# Minibinder mutations against a NUDIX domain-containing protein

Target, NUDIX domain-containing protein: MNTRVQTRVSAYAVAVEDGQLLLARLSDASPVFTPGLWHLPGGGIDPGEQPVEALARELREETGLELVAARLLDARTYAVQRHGIDWNLTALFYAVDLKAGAPVVVETDGSTDAAVWIPLADLDDSLLSPAAADALRLLAPSP

Starting binder: MNYYSYFFEGKLSPKHLAQLLKEAKALIEKYPAEGGNAEEADRKFFEDLLKVIKRLHEEEEAEQ

Folding the sequences together gives this model.
């Protein structure tokens, strides 16, 4: 059987406002992570794009919000199998500032079926994609 | 080889994934967002990251 392994580089937005993290729920169309989990807005960087351009595009599609500024925070790698494909994902996490507005999912039949601000205090690793859980740990206050 | 989404065929071993993570973090430190043209720093970071990924895939295939 032919199983193709894909290496993907993705950019993800870490947006925090009023103690709330912007999250996007994965739909059944998600290519990499399990549907129903809360994930960060973002996605794969397309040919010819820089990471910030991919962030802006994905934020518009997944949340309807406009990117104002982005700063690279960290990177992680993940190995995931989904729909018969083995994925090697390199995730780039960016701290972002967004133009004010209520999130609304714009894309049709995309990998995201909801976008919301969720209080950091309400988040639990069991609800989050691996990448979102790692991003939450980046935000943890340190004494 | 294609450097975009779905652009590399073949799996990186746990060894090379660990190396990729290590080198990606080093590139973050090499190109801090502060102190000048942040857009240029992001561009150089990504260019170098793609080269690392390409090299590691080439090393993986050479070990076959």
């Amino acid at each position: 059987m032919n199983t193709r392994v894909q290496t993907r580089v993705s950019a993800y937005a870490v947006a925090v406002e009023d103690g709330q993290l912007l999250l996007a729920r994965l739909s059944d169309a998600s290519p990499v992570f399990t549907p129903g989990l809360w994930h960060l807005p973002g996605g794969g960087i397309d040919p010819g794009e820089q990471p910030v351009e991919a962030l802006a595009r994905e934020l518009r599609e997944e949340t309807g919000l406009e990117l104002v500024a982005a700063r690279l925070l960290d990177a992680r790698t993940y190995a995931v199998q989904r729909h018969g494909i083995d994925w090697n994902l390199t995730a780039l996490f960016y701290a972002v500032d967004l133009k004010a507005g209520a999130p609304v999912v714009v894309e049709t039949d995309g990998s995201t079926d909801a976008a919301v601000w969720i209080p950091l205090a309400d988040l639990d690793d069991s609800l989050l994609s691996p990448a979102a859980a790692d991003a939450l740990r980046l935000l943890a206050p340190s004494p | 080889m294609n450097y975009y989404s779905y652009f590399f065929e073949g799996k990186l071993s746990p060894k090379h994934l660990a190396q990729l993570l290590k080198e990606a973090k080093a590139l973050i430190e090499k190109y801090p967002a502060e102190g000048g043209n942040a857009e240029e720093a992001d561009r150089k970071f990504f260019e170098d990251l793609l080269k690392v990924i390409k090299r590691l895939h080439e090393e993986e295939e050479a070990e076959q």

All structures and binding outcomes here are predictions, with no affinity measurements behind them.

## The binder's opening loop and helices

What happens when the binder takes F7Y in its opening loop, L21M in helix 1 and L49I in helix 2?

Result: The mutant is predicted to destabilize the complex greatly. The original side chains pack against target V9, R76 and L92, respectively. With no reliable pose for the mutant, the loss cannot be traced to any one mutation.

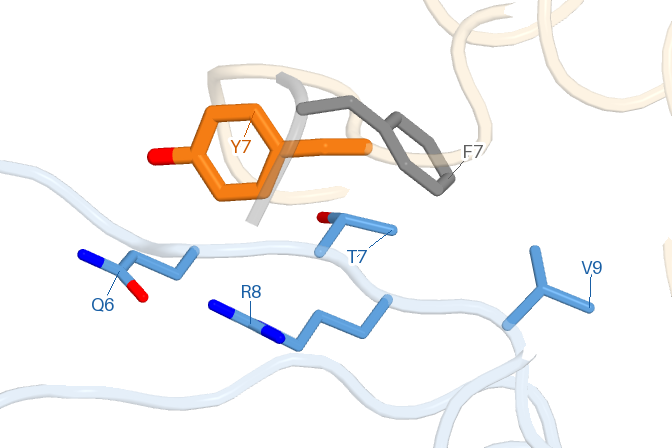
F7Y near target Q6, T7, R8 and V9, with the old side chain gray, the new one orange and target residues blue, as in all close-ups. Each close-up shows one of several predicted models, with close polar atoms joined by dashes; the discussion ignores those that don't recur across predictions.

How does K11T, in the opening loop, compare with the starting design?

Result: It is predicted to be beneficial and becomes the best design so far. Lysine packs only on target V5, whereas threonine also meets D86 and N88. A short, branched side chain probably fits better between these target strands.

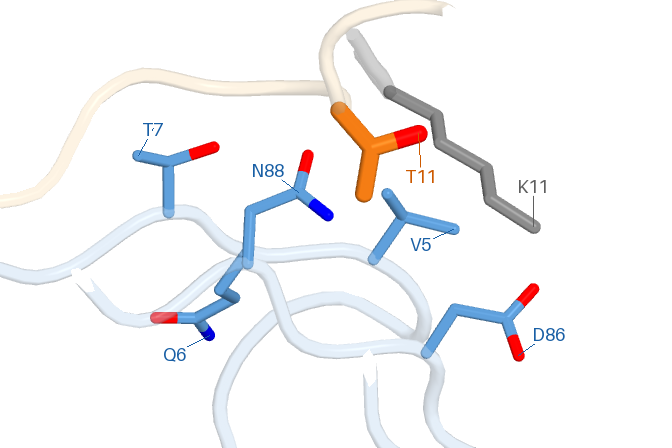
K11T with target V5, D86 and N88.

What follows from adding F8Y and G10Y in the loop, I28V in helix 1 and R43K in helix 2?

Result: This mutant is superior by the score, and all four mutations carry forward. Binder Y8 still packs and hydrogen-bonds with target T7, while position 10 loses its backbone bond there. V28 keeps target L72 and D74 but releases A75, and K43 stays against target Q50. Binder Y6 loses packing on target D46 and P47. These changes do not explain the gain.

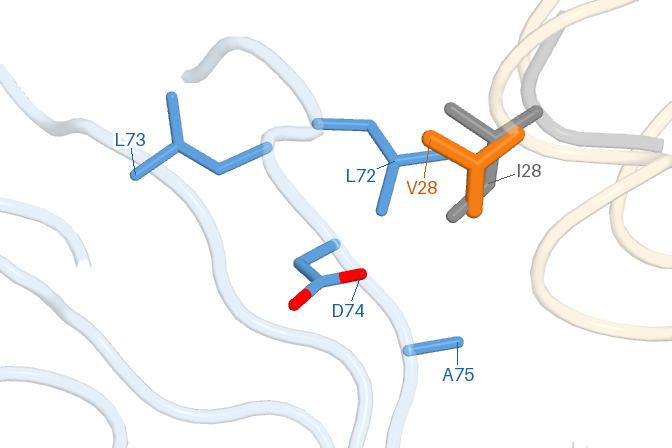
I28V with target L72, D74 and A75.

How do the loop mutations N2Q and Y6F fare with A24L in helix 1?

Result: They are predicted to be strongly deleterious. Binder Y6 packs on target V9 and hydrogen-bonds to T7 and the backbone of I45 and D46; F6 only grazes T7. Position 2 has no lasting contact either way. L24 packs on target A75, but the binder shifts, and its L17 and L21 lose contacts. The missing hydroxyl or the bulkier leucine could be responsible.

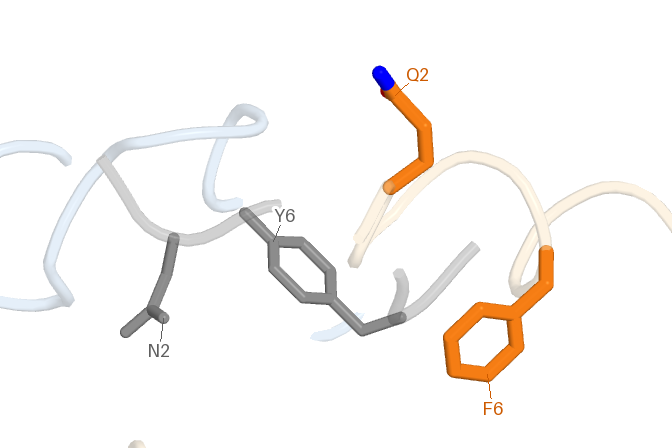
Y6F and N2Q in overlaid binders, with no target residue near enough to draw.

## Around target R71 to R76

What is the effect of K25L in helix 1, A33E and E34S in the connecting loop, and F45Y in helix 2?

Result: The mutant is far inferior by the score and has no dependable pose. Leucine cannot form binder K25's salt bridge with target D74. The mutations also put a charge where A33 meets target R71, and a hydroxyl where F45 meets target L72 and L92. Any of these could contribute.

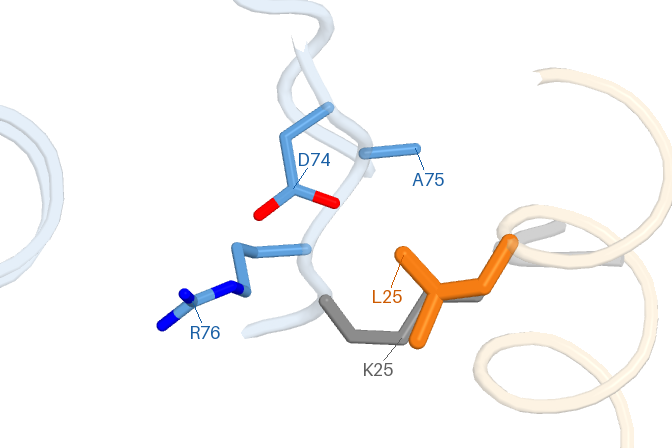
K25L overlaid on the earlier pose, beside target D74, A75 and R76.

What does K25H do alone?

Result: It is predicted to destabilize the complex greatly. Histidine hydrogen-bonds to target D74 and the A75 backbone, but the salt bridge disappears, as does packing of binder L21 on target T77 and V28 on L72. Lysine's reach and charge seem to matter, despite the like charge of target R76 nearby.

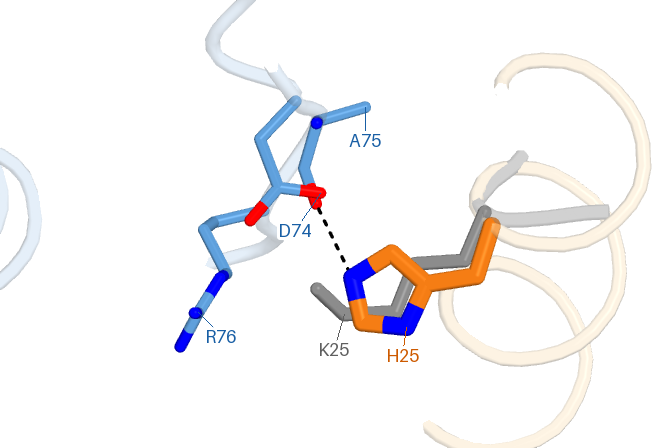
K25H with target D74, A75 and R76.

How does restoring isoleucine with V28I work alongside the loop mutations Y8F and T11N?

Result: The combination is predicted to be deleterious. I28 regains target A75, but F8 lacks the backbone bond to target T7. N11 only brushes target V5 and Q6, where threonine packs on V5 and N88. The loop's losses may outweigh the helix's gain.

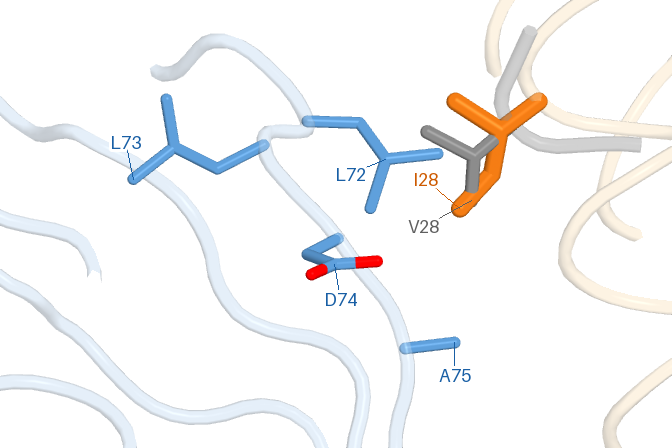
V28I with target L72, D74 and A75.

What comes of lengthening an acidic side chain in helix 2 with D42E?

Result: A large destabilization is predicted, with no reliable pose. Binder D42 scarcely touches target V52, so its contacts offer little explanation. The longer side chain may not fit, but in any case conserving charge is not enough.

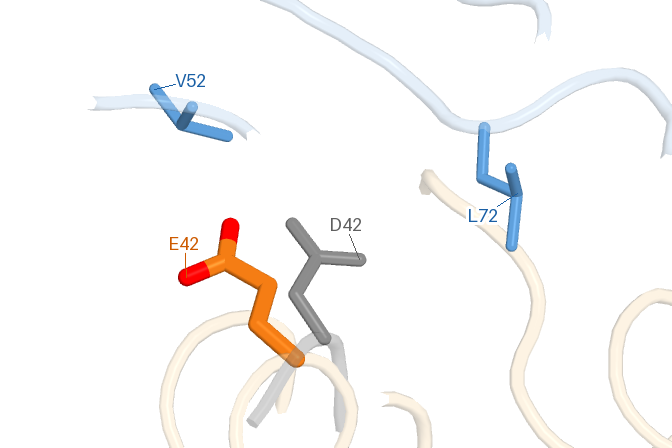
D42E overlaid on the earlier pose, near target V52 and L72.

## The loops and the target's strands

How do Y10H in the opening loop, H16K in helix 1 and G36E in the connecting loop perform?

Result: Together they are predicted to stabilize the complex, giving a new best design so far. H10 only grazes target T7, much as tyrosine does, and positions 16 and 36 make no lasting contact before or after. Unchanged binder E34, however, gains packing and a salt bridge with target R71, suggesting an indirect benefit.

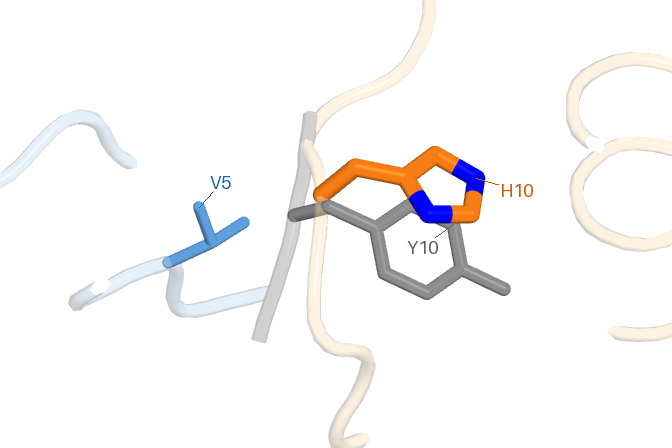
Y10H near target V5.

What happens with L17A in helix 1 and the loop mutations Y8P and A33I?

Result: By the score, this mutant is far inferior. Binder L17 packs on target T77, A79 and N88, whereas alanine merely brushes A75. P8 loses target T7, and I33 meets target V52 instead of R71. The binder shifts, and its T11 leaves target D86 and W87. Lost hydrophobic bulk and proline's constrained backbone are both plausible causes.

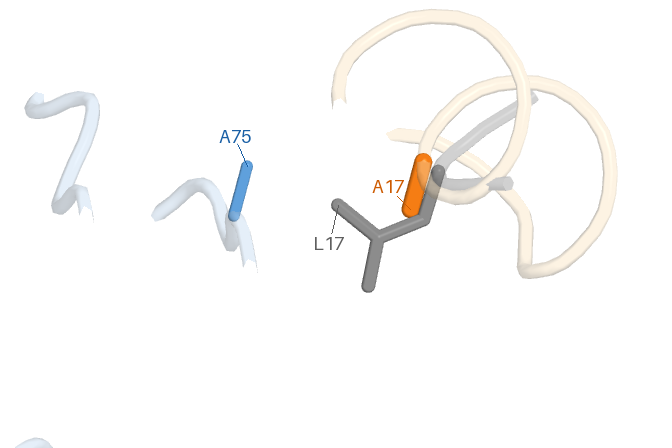
L17A in overlaid binders, near target A75.

What do Y6T and H10V in the loop do together with F46I in helix 2?

Result: They are predicted to be strongly deleterious, and no trustworthy pose emerges. Binder Y6 packs on target V9 and I45, and F46 on target I45 and P51. Removing both rings probably leaves this hydrophobic patch poorly covered; H10 has little contact to lose.

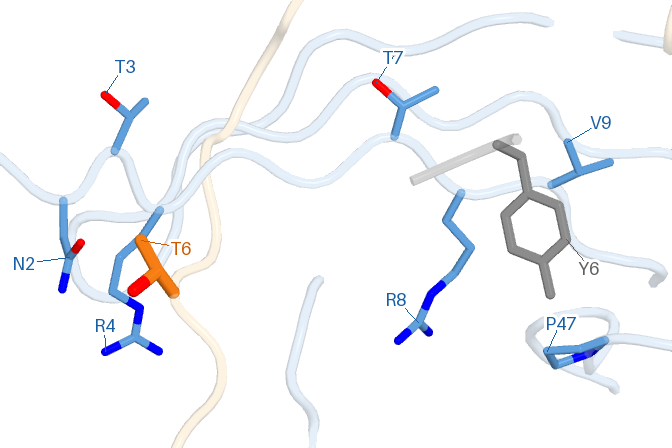
Y6T overlaid on the earlier pose, with target residues including T7, V9 and P47.

How does F46W fare with the loop mutations Y8F, H10G and T11N?

Result: The mutant is inferior by the score. W46 keeps target I45 and P51, adds V9, Q50 and L92, and hydrogen-bonds to the E49 backbone. Positions 8 and 10 change little. But N11 trades target D86, W87 and N88 for V5, and binder Y6 loses its V9 packing and I45 hydrogen bond. Tryptophan may crowd Y6, though its own effect is not isolated.

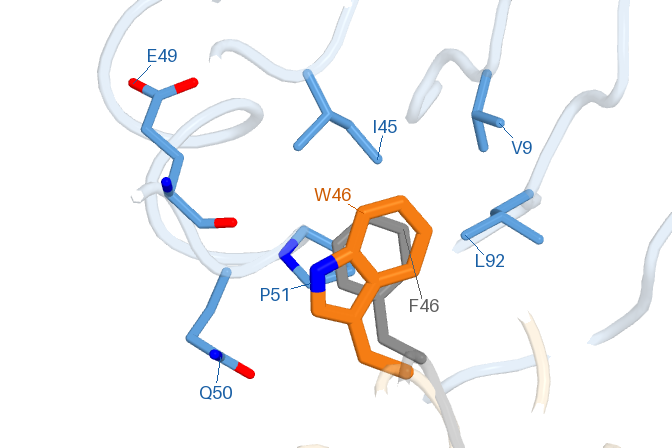
F46W with target V9, I45, E49, Q50, P51 and L92.

## Helix 1 and the flanking loops

What does trimming a helix 1 side chain with V28A do?

Result: It is predicted to destabilize the complex greatly, leaving no reliable pose. Binder V28 packs on target L72 and D74. Both valine and isoleucine reach these residues, and alanine is probably too small.

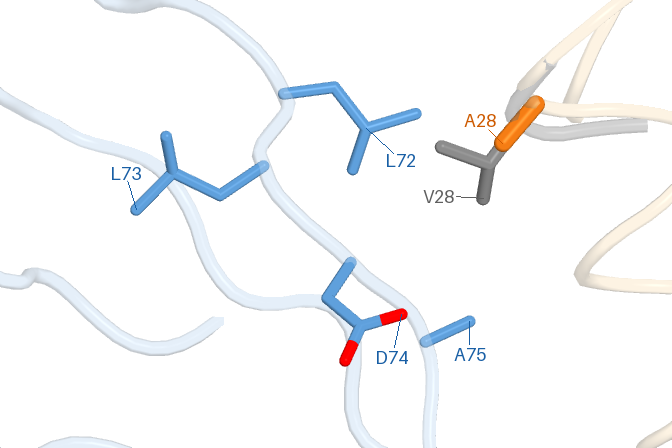
V28A overlaid on the earlier pose, beside target L72, D74 and A75.

How do the loop mutations Y6E, T11Q and A33W compare with the best design so far?

Result: They are far inferior by the score. E6 gives up target V9 and I45 for a backbone bond with T7. Q11 hydrogen-bonds to target N88 but leaves W87, and W33 meets target L72 instead of R71. Binder L17 also loses target A79 and N88. New hydrogen bonds apparently cannot replace the lost packing.

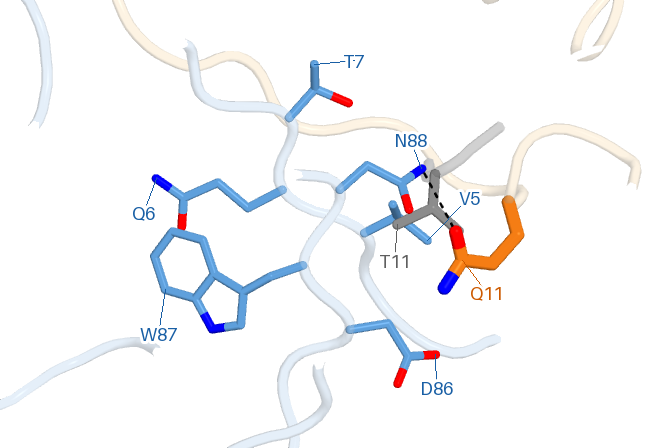
T11Q with target V5, D86, W87 and N88.

What follows from Y8F, L12F and A33L in the loops, plus L49E in helix 2?

Result: The prediction is strongly deleterious, with no dependable pose. In the best design so far, binder Y8 meets target T7, L12's backbone bonds to N88, A33 meets R71, and L49 packs on T90 and L92. Burying glutamate at that last site could be costly, but the mutations are not separated.

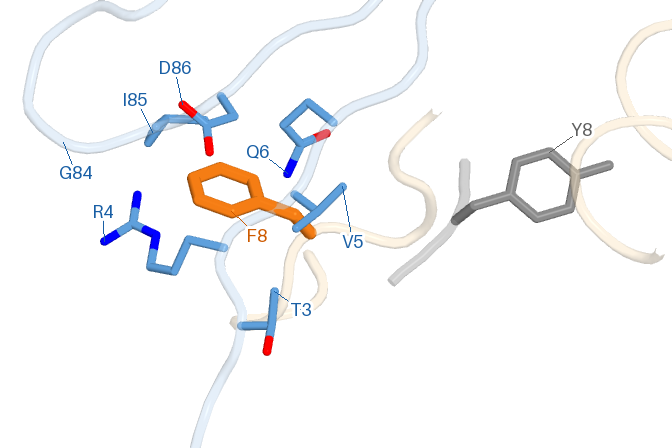
Y8F overlaid on the earlier pose, with target residues including V5, Q6 and D86.

What does reversing a charge in the opening loop with E9R do?

Result: It is predicted to be neutral and is not kept. Glutamate grazes target V5, and arginine only brushes target N2 through V5. Such light contact probably makes either charge acceptable.

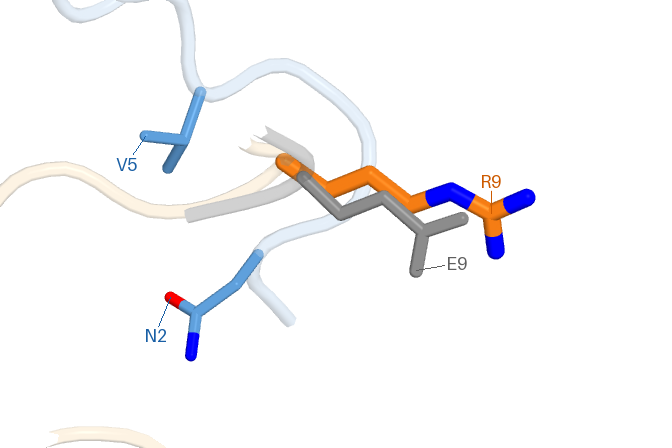
E9R near target N2 and V5.

How does Y6K in the loop fare with L17I and F45N in the helices?

Result: This mutant is predicted to destabilize the complex greatly. K6 exchanges target V9 and I45 for a backbone bond with T7, while binder Y4 takes over that packing. I17 only skims target T77 and N88, and N45 loses target L92 and scarcely reaches L72. Binder T11 and L12 also lose target N88. Several anchors appear to weaken at once.

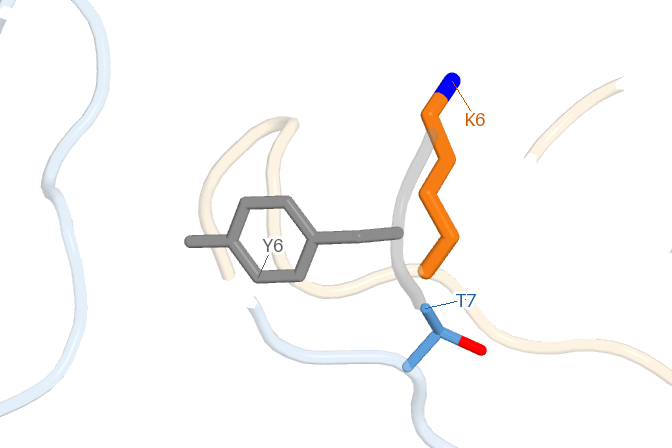
Y6K in overlaid binders, near target T7.

## What this target wants

The best design overall carries F8Y, G10H, K11T, H16K, I28V, G36E and R43K. It is far superior to the start by the score, with a confidently predicted interface.

Final binder: MNYYSYFYEHTLSPKKLAQLLKEAKALVEKYPAEGENAEEADKKFFEDLLKVIKRLHEEEEAEQ

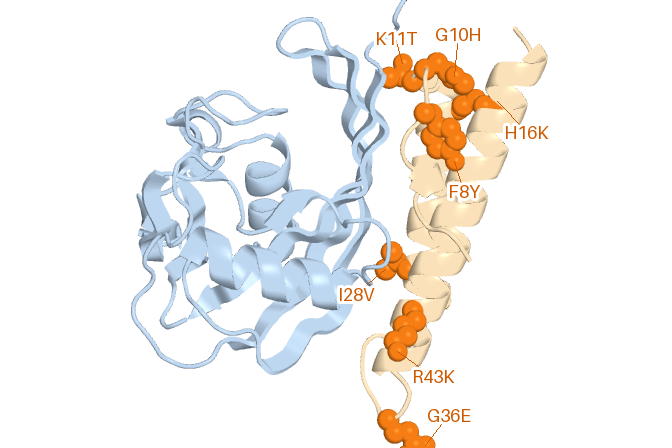
The final complex, with the target pale blue, the binder pale orange and side chains that differ from the start as orange spheres.

In the opening loop, the predictions favor tyrosine at binder position 6 against target V9 and I45, an aromatic ring at 8 against T7, and threonine at 11 beside D86 to N88. Along helix 1, they favor leucines at 17, 20 and 21 over target R76 to A79, lysine at 25 for D74, and a branched hydrophobic residue at 28 for L72.

The favored connecting loop has a small A33 and an acidic E34 beside target R71. Helix 2 keeps D42, which hydrogen-bonds to target Y94 in the final model, and covers target I45, P51, L72 and L92 with hydrophobic F45, F46 and L49. Binder position 9 accepts either charge.

The predictions argue most directly against K25H, V28A and D42E, each tested alone. Combined mutants also suggest avoiding replacement of Y6, enlargement of A33, and smaller or polar residues at the hydrophobic anchors.